# Shaping a minibinder against a Methylosinus AraC effector-binding domain

The starting design is a 77-residue minibinder with four helices, modelled against an AraC effector-binding domain-containing protein from Methylosinus. Nothing here is measured in a lab: every structure and every outcome comes from computation.

Target: MNVEIIEQAAIRAHALAHEGAVATIPETWARLWRWHERAGLAGSPLCPIGVSYDDPEAECGFRYYAGLFFPAGFEGAGDLRILDIPGGRYASYRHVGPYSDIAGAFQNLYGEWLPSSGHEPDDRPALEIYRNTPCDTPAERLVTDLLVPVREG

Starting binder: SMKSFHEILKEFVKDQPDIDVDADNEGFSNEDIREALAERPGVLKEFREWLKRHGYSKRKQKQLIMYLRFVVRDPPQ

Modelled complex:
């Protein structure tokens, strides 16, 4: 697996907080897409971002946000939370292929690559940055950047 | 020689008295683990407590919790 160490800029996302077990995260994404459809922002460029926090104090022991970044700026009225994602040093893996394989790629990042890399994870969130979507891209050409926060060495 | 995160997770599954699976099977995969654990409401909290009892550092606990999250997570829509 080809992993690069990058400096990622801070990201302001507009997001829904996930409630419930990890397994129901896809329902939160479905709610976000229904919000987007109702908001009338079709044609405005966007970048979906999944945001994973470790949170032992949370009800299910984690926090997750399904978010949208708007590169041209966001002007709409929002039911969505503003989420300021810190910039900094990340281990980045570019996944090319179907979304069904993303969980396996993260498993390899955390279970295989990170333990042998000499890098240590940071308390900042892990990110899933969707560079394109199935709206106009076949599954085998989907690009998703998987970012694990790492400490300054 | 070092335990992989997959092997650690298999040990966690074996220690759960209410899970009736053959976790010693050499072919017991992360998909089998997902099937055993994905619908347990407190699975992440249970795993964190199990890791503490087994002497894993706080840093390794965080890494293993993230690993389990991506084992039990359905793919995005």
């Amino acid at each position: 697996m080809n992993v690069e160490i990058i400096e990622q800029a801070a990201i302001r996302a507009h997001a829904l907080a996930h409630e419930g077990a990890v397994a129901t995260i896809p329902e939160t994404w479905a709610r976000l897409w229904r919000w987007h459809e109702r908001a009338g922002l079709a044609g405005s460029p966007l970048c979906p971002i999944g945001v994973s926090y470790d949170d032992p104090e949370a009800e299910c022991g984690f926090r997750y946000y399904a978010g949208l970044f708007f590169p041209a700026g966001f002007e709409g009225a929002g039911d969505l939370r503003i989420l300021d994602i810190p910039g900094g040093r990340y281990a980045s893996y570019r996944h090319v292929g179907p979304y069904s394989d993303i969980a396996g790629a993260f498993q390899n990042l955390y279970g295989e690559w990170l333990p042998s890399s000499g890098h240590e994870p940071d308390d900042r969130p892990a990110l899933e940055i969707y560079r394109n979507t199935p709206c106009d891209t076949p599954a085998e050409r989907l690009v998703t950047d998987l970012l694990v926060p790492v400490r300054e060495g | 020689s070092m335990k992989s995160f997959h092997e650690i997770l298999k040990e966690f599954v074996k220690d759960q008295p209410d899970i009736d699976v053959d976790a010693d099977n050499e072919g017991f995969s992360n998909e089998d683990i997902r099937e055993a654990l994905a619908e347990r409401p407190g699975v992440l909290k249970e795993f964190r407590e199990w890791l503490k009892r087994h002497g894993y550092s706080k840093r390794k606990q965080k890494q293993l919790i993230m690993y389990l999250r991506f084992v039990v997570r359905d793919p995005p829509q």

The binder's fourth helix supplies much of the interface. Its Gln63, Met66, Tyr67 and Phe70 lie against a stretch of the target running from Phe106 to Pro121, joined by Phe5 from the first helix. Binder Arg59, Lys62 and Arg73 form salt bridges with target Glu120, Asp123 and Glu128. The third helix meets the target between Asp54 and Phe62.

Each step mutates the best design so far, called the parent, and is compared with it. Mutations always refer to the binder.

## 1. A23V and R69E

Binder Ala23, in a loop, has no lasting target contact. Arg69, in helix 4, rests on target Ser52 and Phe62 and hydrogen-bonds to the backbone of Tyr53 and Arg63. What happens when the loop gains a valine and position 69 reverses its charge?

Result: The predicted effect is positive, and both mutations enter the parent. Val23 stays clear of the target, and Glu69 keeps only Phe62. Binder Ile65 and Met66 now reach target Asp54, and Met66 also meets Ser52, while binder Arg73 loses a hydrogen bond to Tyr64. This mixed exchange does not readily explain the gain.

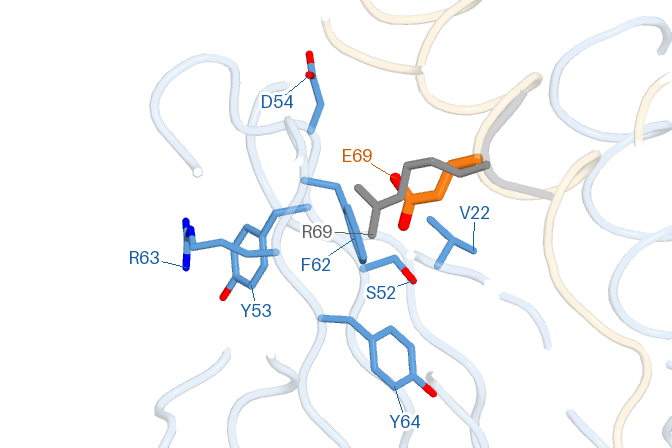
R69E beside target Ser52, Tyr53, Phe62 and Arg63, with the old side chain in gray, the new one in orange and the target's residues in blue. Dashes in these pictures mark polar contacts in a single prediction; the discussion ignores those that don't recur across predictions.

## 2. L44F, M66I, F70V and R73K

Binder Leu44 touches target Gly61 and Phe62, Met66 spans Ser52, Asp54 and Tyr110, and Phe70 sits against Phe106 and Tyr110. Arg73, just beyond helix 4, contacts Val22, Ile25, Ala103 and Ser52 and pairs with Glu128. How do four swaps fare that each preserve the charge or nonpolar character?

Result: Their predicted effect is negative, so the parent stays. Phe44 adds target Val22 and Lys73 retains the salt bridge, but Ile66 leaves Tyr110 and Val70 loses a backbone hydrogen bond to Gln107. The two β-branched side chains may suit helix 4 poorly.

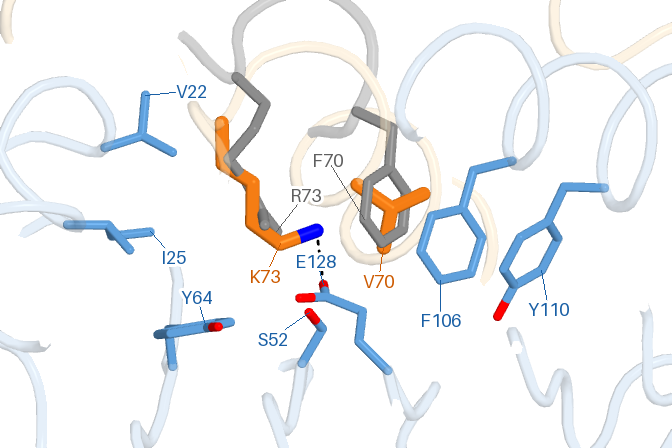
R73K and F70V among target Ile25, Tyr64, Phe106, Tyr110 and Glu128.

## 3. A38G

Binder Ala38, in helix 2, only grazes target Ala23. Does its methyl group matter?

Result: The predicted effect is neutral, and the parent is retained. Gly38 makes no persistent contact, which suggests that the methyl contributes little.

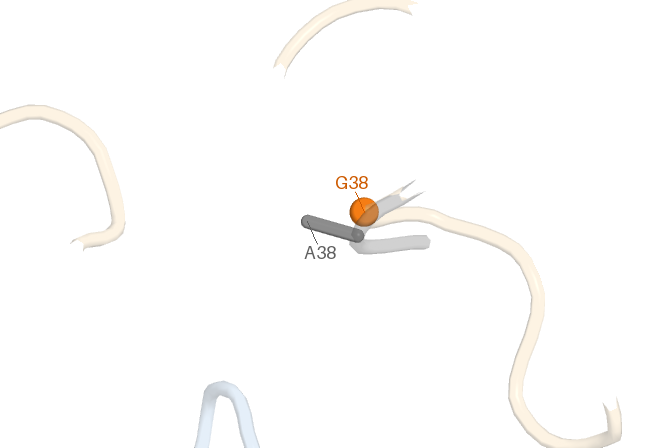
A38G, with no target residue near enough to be drawn.

## 4. A38S and D74F

Binder Ala38 brushes target Ala23, and Asp74, in the binder's tail, lies against the same residue. What do a small hydroxyl and an aromatic ring do in their places?

Result: The predicted effect is strongly negative, and neither is kept. Neither new residue holds a target contact. Binder Lys45 loses its hydrogen bond to the Ala58 backbone, and Pro76 leaves target Tyr99. The ring may disturb the tail, although the contacts hardly account for so large a drop.

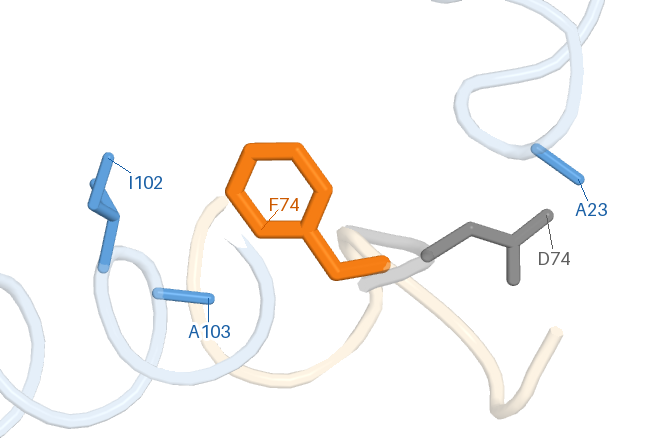
D74F near target Ala23, Ile102 and Ala103.

## 5. V23A and Q63E

Binder Val23 makes no regular contact, while Gln63, in helix 4, rests on target Leu114 and Pro121. What follows from restoring the alanine and turning the amide into an acid?

Result: The pair has a large negative predicted effect and is dropped. The model finds no convincing placement for the binder. A plausible cause is the charge of Glu63, set against nonpolar residues and near target Glu120, but the reversal at position 23 could also contribute.

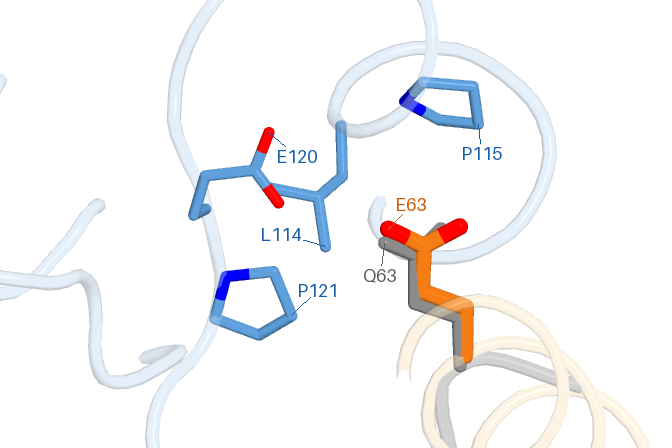
Q63E, laid onto the parent's pose, beside target Leu114, Pro115, Glu120 and Pro121.

## 6. E69F

Binder Glu69 touches only target Phe62. How does an aromatic ring compare with the acid?

Result: This mutation has a positive predicted effect and joins the parent. Phe69 reaches target Val22, Ile25, Ser52 and Phe62. Binder Arg73 regains its hydrogen bond to Tyr64 while leaving Ser52 and Ala103. As the only mutation, E69F earns the credit, probably because the ring fills a mostly hydrophobic site without burying a charge.

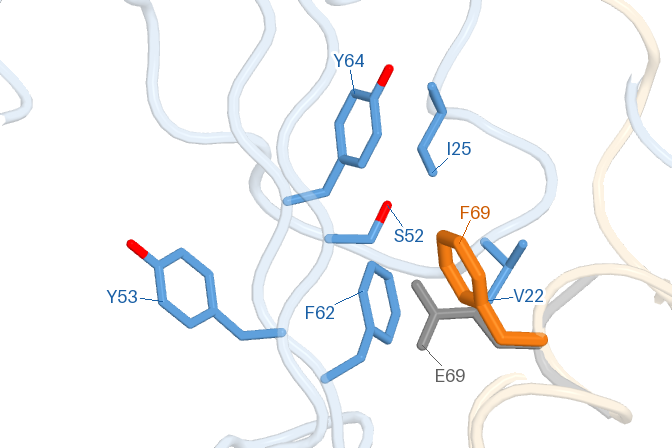
E69F with target Val22, Ile25, Ser52 and Phe62.

## 7. L44M, F69H, F70P and V71Q

Binder Leu44 and Phe69 share target Phe62. Phe70 lies on Phe106 and Tyr110, and Val71 touches Gln107. What comes of changing Leu44 along with three consecutive residues of helix 4?

Result: The predicted effect is sharply negative, leaving the parent in place. No reliable pose emerges. Proline lacks the backbone NH that a helix uses for hydrogen bonding, and histidine is more polar than phenylalanine, so both are reasonable suspects.

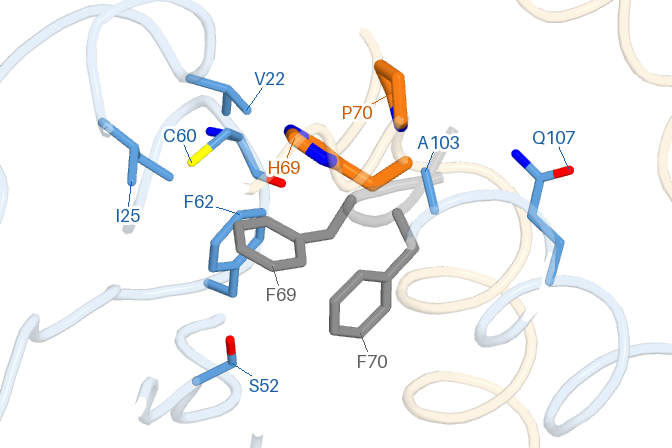
F69H and F70P near target Val22, Ile25, Phe62 and Gln107.

## 8. A38G, Q63M, V72L and D74G

Binder Gln63 contacts target Leu114 and Pro121, and Val72 contacts Val22. Ala38 and Asp74 just skim the target around Ala23. What do two longer nonpolar side chains and two glycines bring?

Result: Together they have a positive predicted effect, and all four are carried forward. Met63 adds target Pro115, Leu72 stays on Val22, and the glycines make little or no contact. Binder Arg59 gains a hydrogen bond to the His119 backbone and Phe70 reaches Ala126, while Pro75 leaves Ser100. Methionine plausibly suits its leucine and proline neighbours, though its share is not isolated.

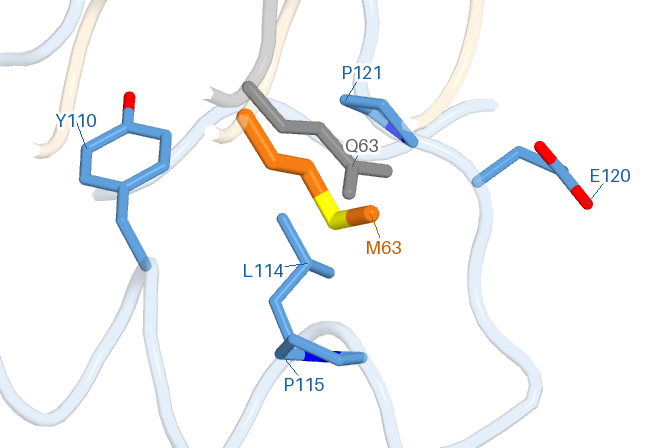
Q63M beside target Leu114, Pro115 and Pro121.

## 9. I65L and Y67H

In helix 4, binder Ile65 leans on target Asp54, and Tyr67 covers Gln107 and Gly111. How do an isomer and a smaller ring perform?

Result: A large negative effect is predicted, and the parent stands. Leu65 scarcely reaches Asp54, and His67 keeps only Gln107. Binder Phe5 also loses Tyr110, Gly111 and Pro115. Tyr67 may help seat Phe5, since both lie against Gly111, where the absence of a side chain leaves room for broad rings.

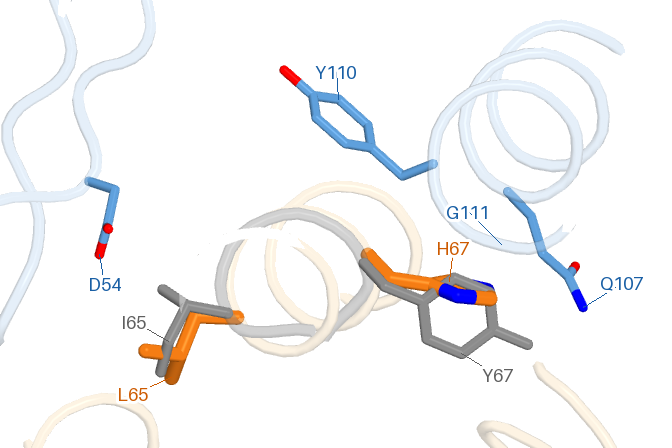
Y67H and I65L with target Asp54, Gln107, Tyr110 and Gly111.

## 10. F5Y, R59W, V71L and Q77E

Binder Phe5 covers target Tyr110, Gly111 and Pro115. Arg59 pairs with Glu120, touches Pro121 and hydrogen-bonds to the His119 backbone. Val71 meets Gln107, and the terminal Gln77 grazes Pro26, Trp29 and Trp33. What is the effect of three larger side chains and an acidic end?

Result: It is predicted to be strongly negative, so the set is discarded. Tyr5 holds only Gly111, and Trp59 adds Pro115 but gives up both polar interactions. Leu71 stays on Gln107, and Glu77 has no stable contact. Binder Asn30 and Phe70 both lose hydrogen bonds to Gln107. The cost probably comes from several sites.

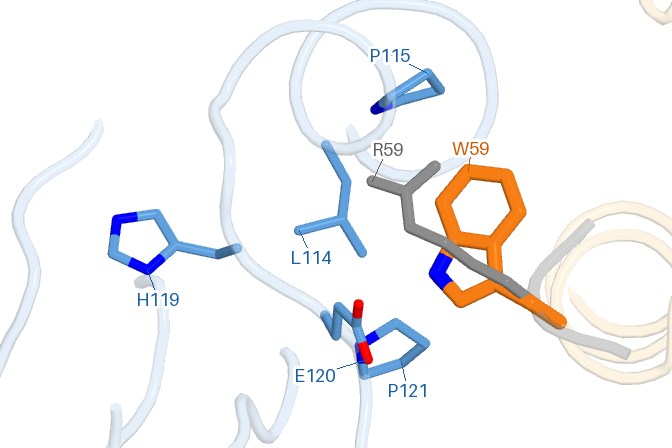
R59W next to target Pro115, His119, Glu120 and Pro121.

## 11. F5M, K45T, K62Y and Y67L

Binder Phe5 and Tyr67 both lie against target Gly111. Lys45 hydrogen-bonds to the Ala58 backbone, and Lys62 touches Pro121 and pairs with Asp123. What happens when both rings and both lysines are replaced?

Result: The prediction is negative, and none is adopted. Met5 retains only Gly111, Leu67 only Gln107, and Thr45 hardly reaches the target. Tyr62 touches Asp54, Tyr110 and Pro121 but cannot form the salt bridge. Its new packing apparently fails to offset the losses.

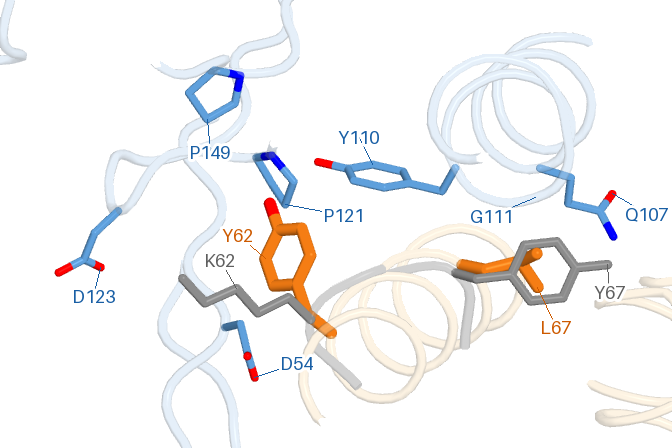
K62Y and Y67L among target Asp54, Gln107, Tyr110, Pro121 and Asp123.

## 12. R59Y and I65Y

Binder Arg59 engages target His119, Glu120 and Pro121, while Ile65 rests on Asp54. How does tyrosine fare at both positions?

Result: The predicted effect is negative, and the parent is unchanged. Tyr59 preserves the hydrogen bond to His119, and Tyr65 adds one to the Gly61 backbone. The salt bridge to Glu120 is gone, however, suggesting that this acidic edge favors a positive charge.

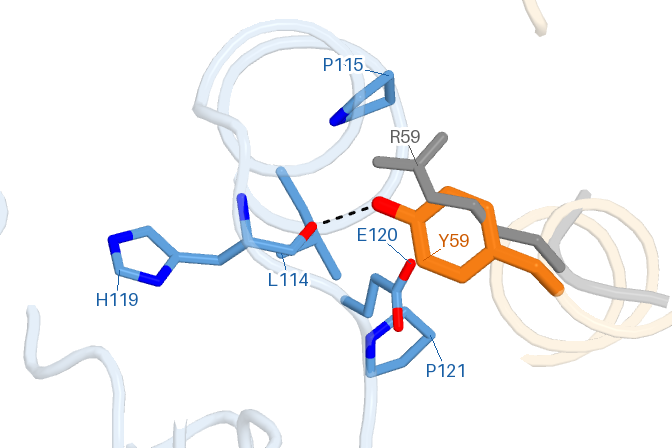
R59Y beside target His119, Glu120 and Pro121.

## 13. R59E and F70L

Binder Arg59 pairs with target Glu120, and Phe70 nestles against Phe106, Tyr110 and Ala126. What do a charge reversal and a smaller nonpolar side chain do?

Result: These have a negative predicted effect and are set aside. Glu59 puts a like charge beside Glu120 and loses the hydrogen bond to His119. Leu70 keeps both aromatic neighbours but no longer reaches Ala126. Repulsion and poorer filling could each contribute.

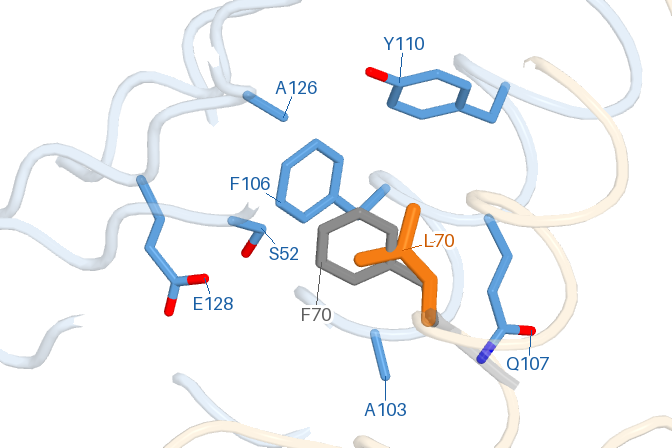
F70L with target Phe106, Gln107, Tyr110 and Ala126.

## 14. P41I, L44W, F69M and Q77T

Binder Pro41 brushes target Cys60, and Gln77 makes only faint contacts. Leu44 touches Phe62, while Phe69 spans Val22, Ile25, Ser52 and Phe62. What if position 44 gains a ring and position 69 loses one, alongside the two loop mutations?

Result: The predicted effect comes out negative, so the parent remains. Trp44 adds Val22, Cys60 and Gly61, but binder Lys45 loses Ala58, Glu59 and Gly61. Met69 misses Val22 and Ile25, and neither Ile41 nor Thr77 holds a contact. Tryptophan may displace its neighbour, while methionine seems to fill its site less fully.

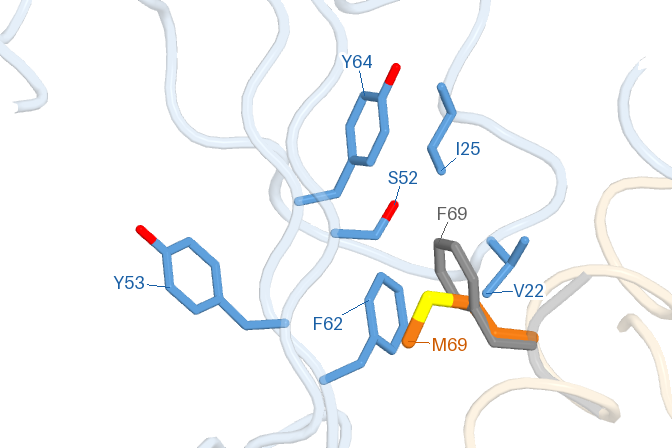
F69M near target Val22, Ile25, Ser52 and Phe62.

## 15. M63D, M66L, Y67H and F70Y

These binder residues line one face of helix 4. Met63 lies on target Leu114, Pro115 and Pro121, Met66 on Asp54 and Tyr110, Tyr67 on Gln107 and Gly111, and Phe70 on Phe106, Tyr110 and Ala126. How does a more polar face fare?

Result: The predicted effect is large and negative, and the mutations are not kept. Asp63 has no lasting contact, and Leu66 trades Asp54 for Phe62. Tyr70 hydrogen-bonds to Glu128 but leaves Tyr110 and Ala126. As in step 9, His67 comes with the loss of binder Phe5's contacts. New contacts at target Gly20 and Pro56 seem unable to replace this hydrophobic packing.

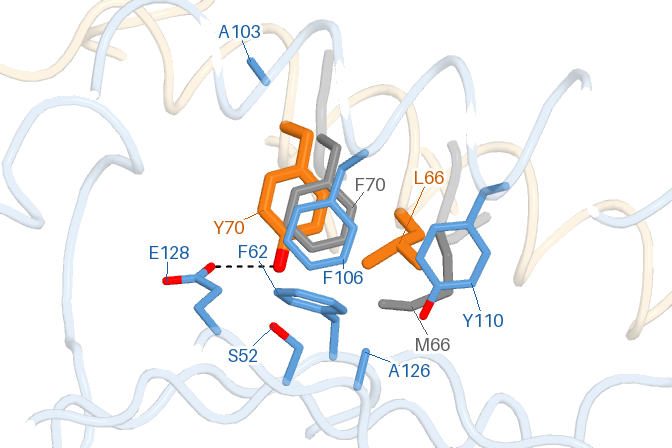
F70Y and M66L among target Phe62, Phe106, Tyr110 and Glu128.

## 16. F5W, L44Y, M66I and Y67Q

Binder Phe5, Met66 and Tyr67 cluster around target Tyr110 and Gly111, and Leu44 meets Phe62. What follows when positions 5 and 44 grow, 66 becomes branched and 67 loses its ring?

Result: The predicted effect is heavily negative, and the parent holds. The binder cannot be placed with confidence, so no new contacts can be read. Disruption of the cluster is a likely, but untested, explanation.

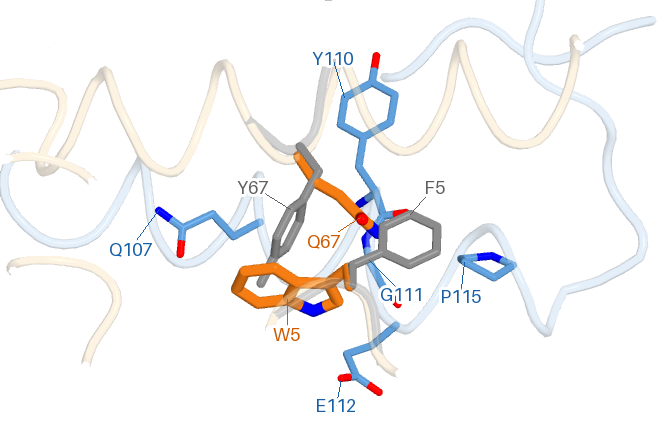
F5W and Y67Q, laid onto the parent's pose, near target Gln107, Tyr110, Gly111 and Pro115.

## The best design

The design from step 8 is the best overall. It differs from the start by A23V, A38G, Q63M, R69F, V72L and D74G, and is predicted to be far better, with a confidently modelled interface.

Final binder: SMKSFHEILKEFVKDQPDIDVDVDNEGFSNEDIREALGERPGVLKEFREWLKRHGYSKRKQKMLIMYLFFVLRGPPQ

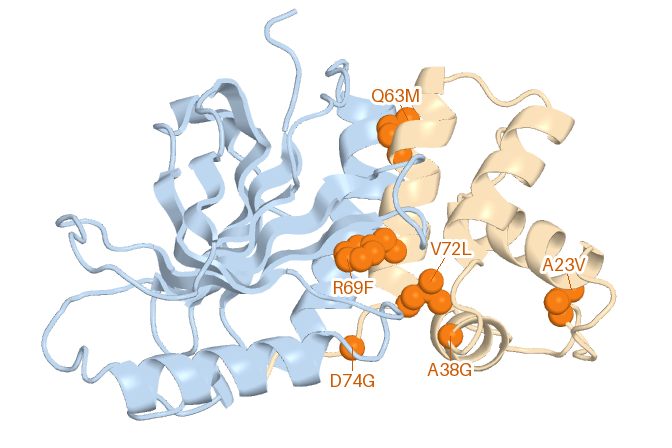
The whole final complex, with the target in pale blue, the binder in pale orange and the side chains that differ from the start as orange spheres.

## What does this target want from a binder?

The predictions favor a hydrophobic face on helix 4. The clearest evidence is for binder Phe69 against target Val22, Ile25 and Phe62. Other preferences rest on grouped mutations and are less certain: Phe70 against target Phe106, Tyr110 and Ala126, Met63 against Leu114, Pro115 and Pro121, Met66 against Tyr110, and the rings of Phe5 and Tyr67 over Gly111.

Around that face, they favor long basic side chains. Binder Arg48, Arg59, Lys62 and Arg73 pair with target Asp54, Glu120, Asp123 and Glu128, respectively, and Lys45 reaches the Ala58 backbone.

The designs predicted to do worse suggest avoiding acids at binder position 63, loss of the positive charge at 59, proline in helix 4, and replacement of Phe5, Tyr67 or Phe70. Larger rings at position 44 or 65 can add contacts, but none appears in a design predicted to improve on its parent.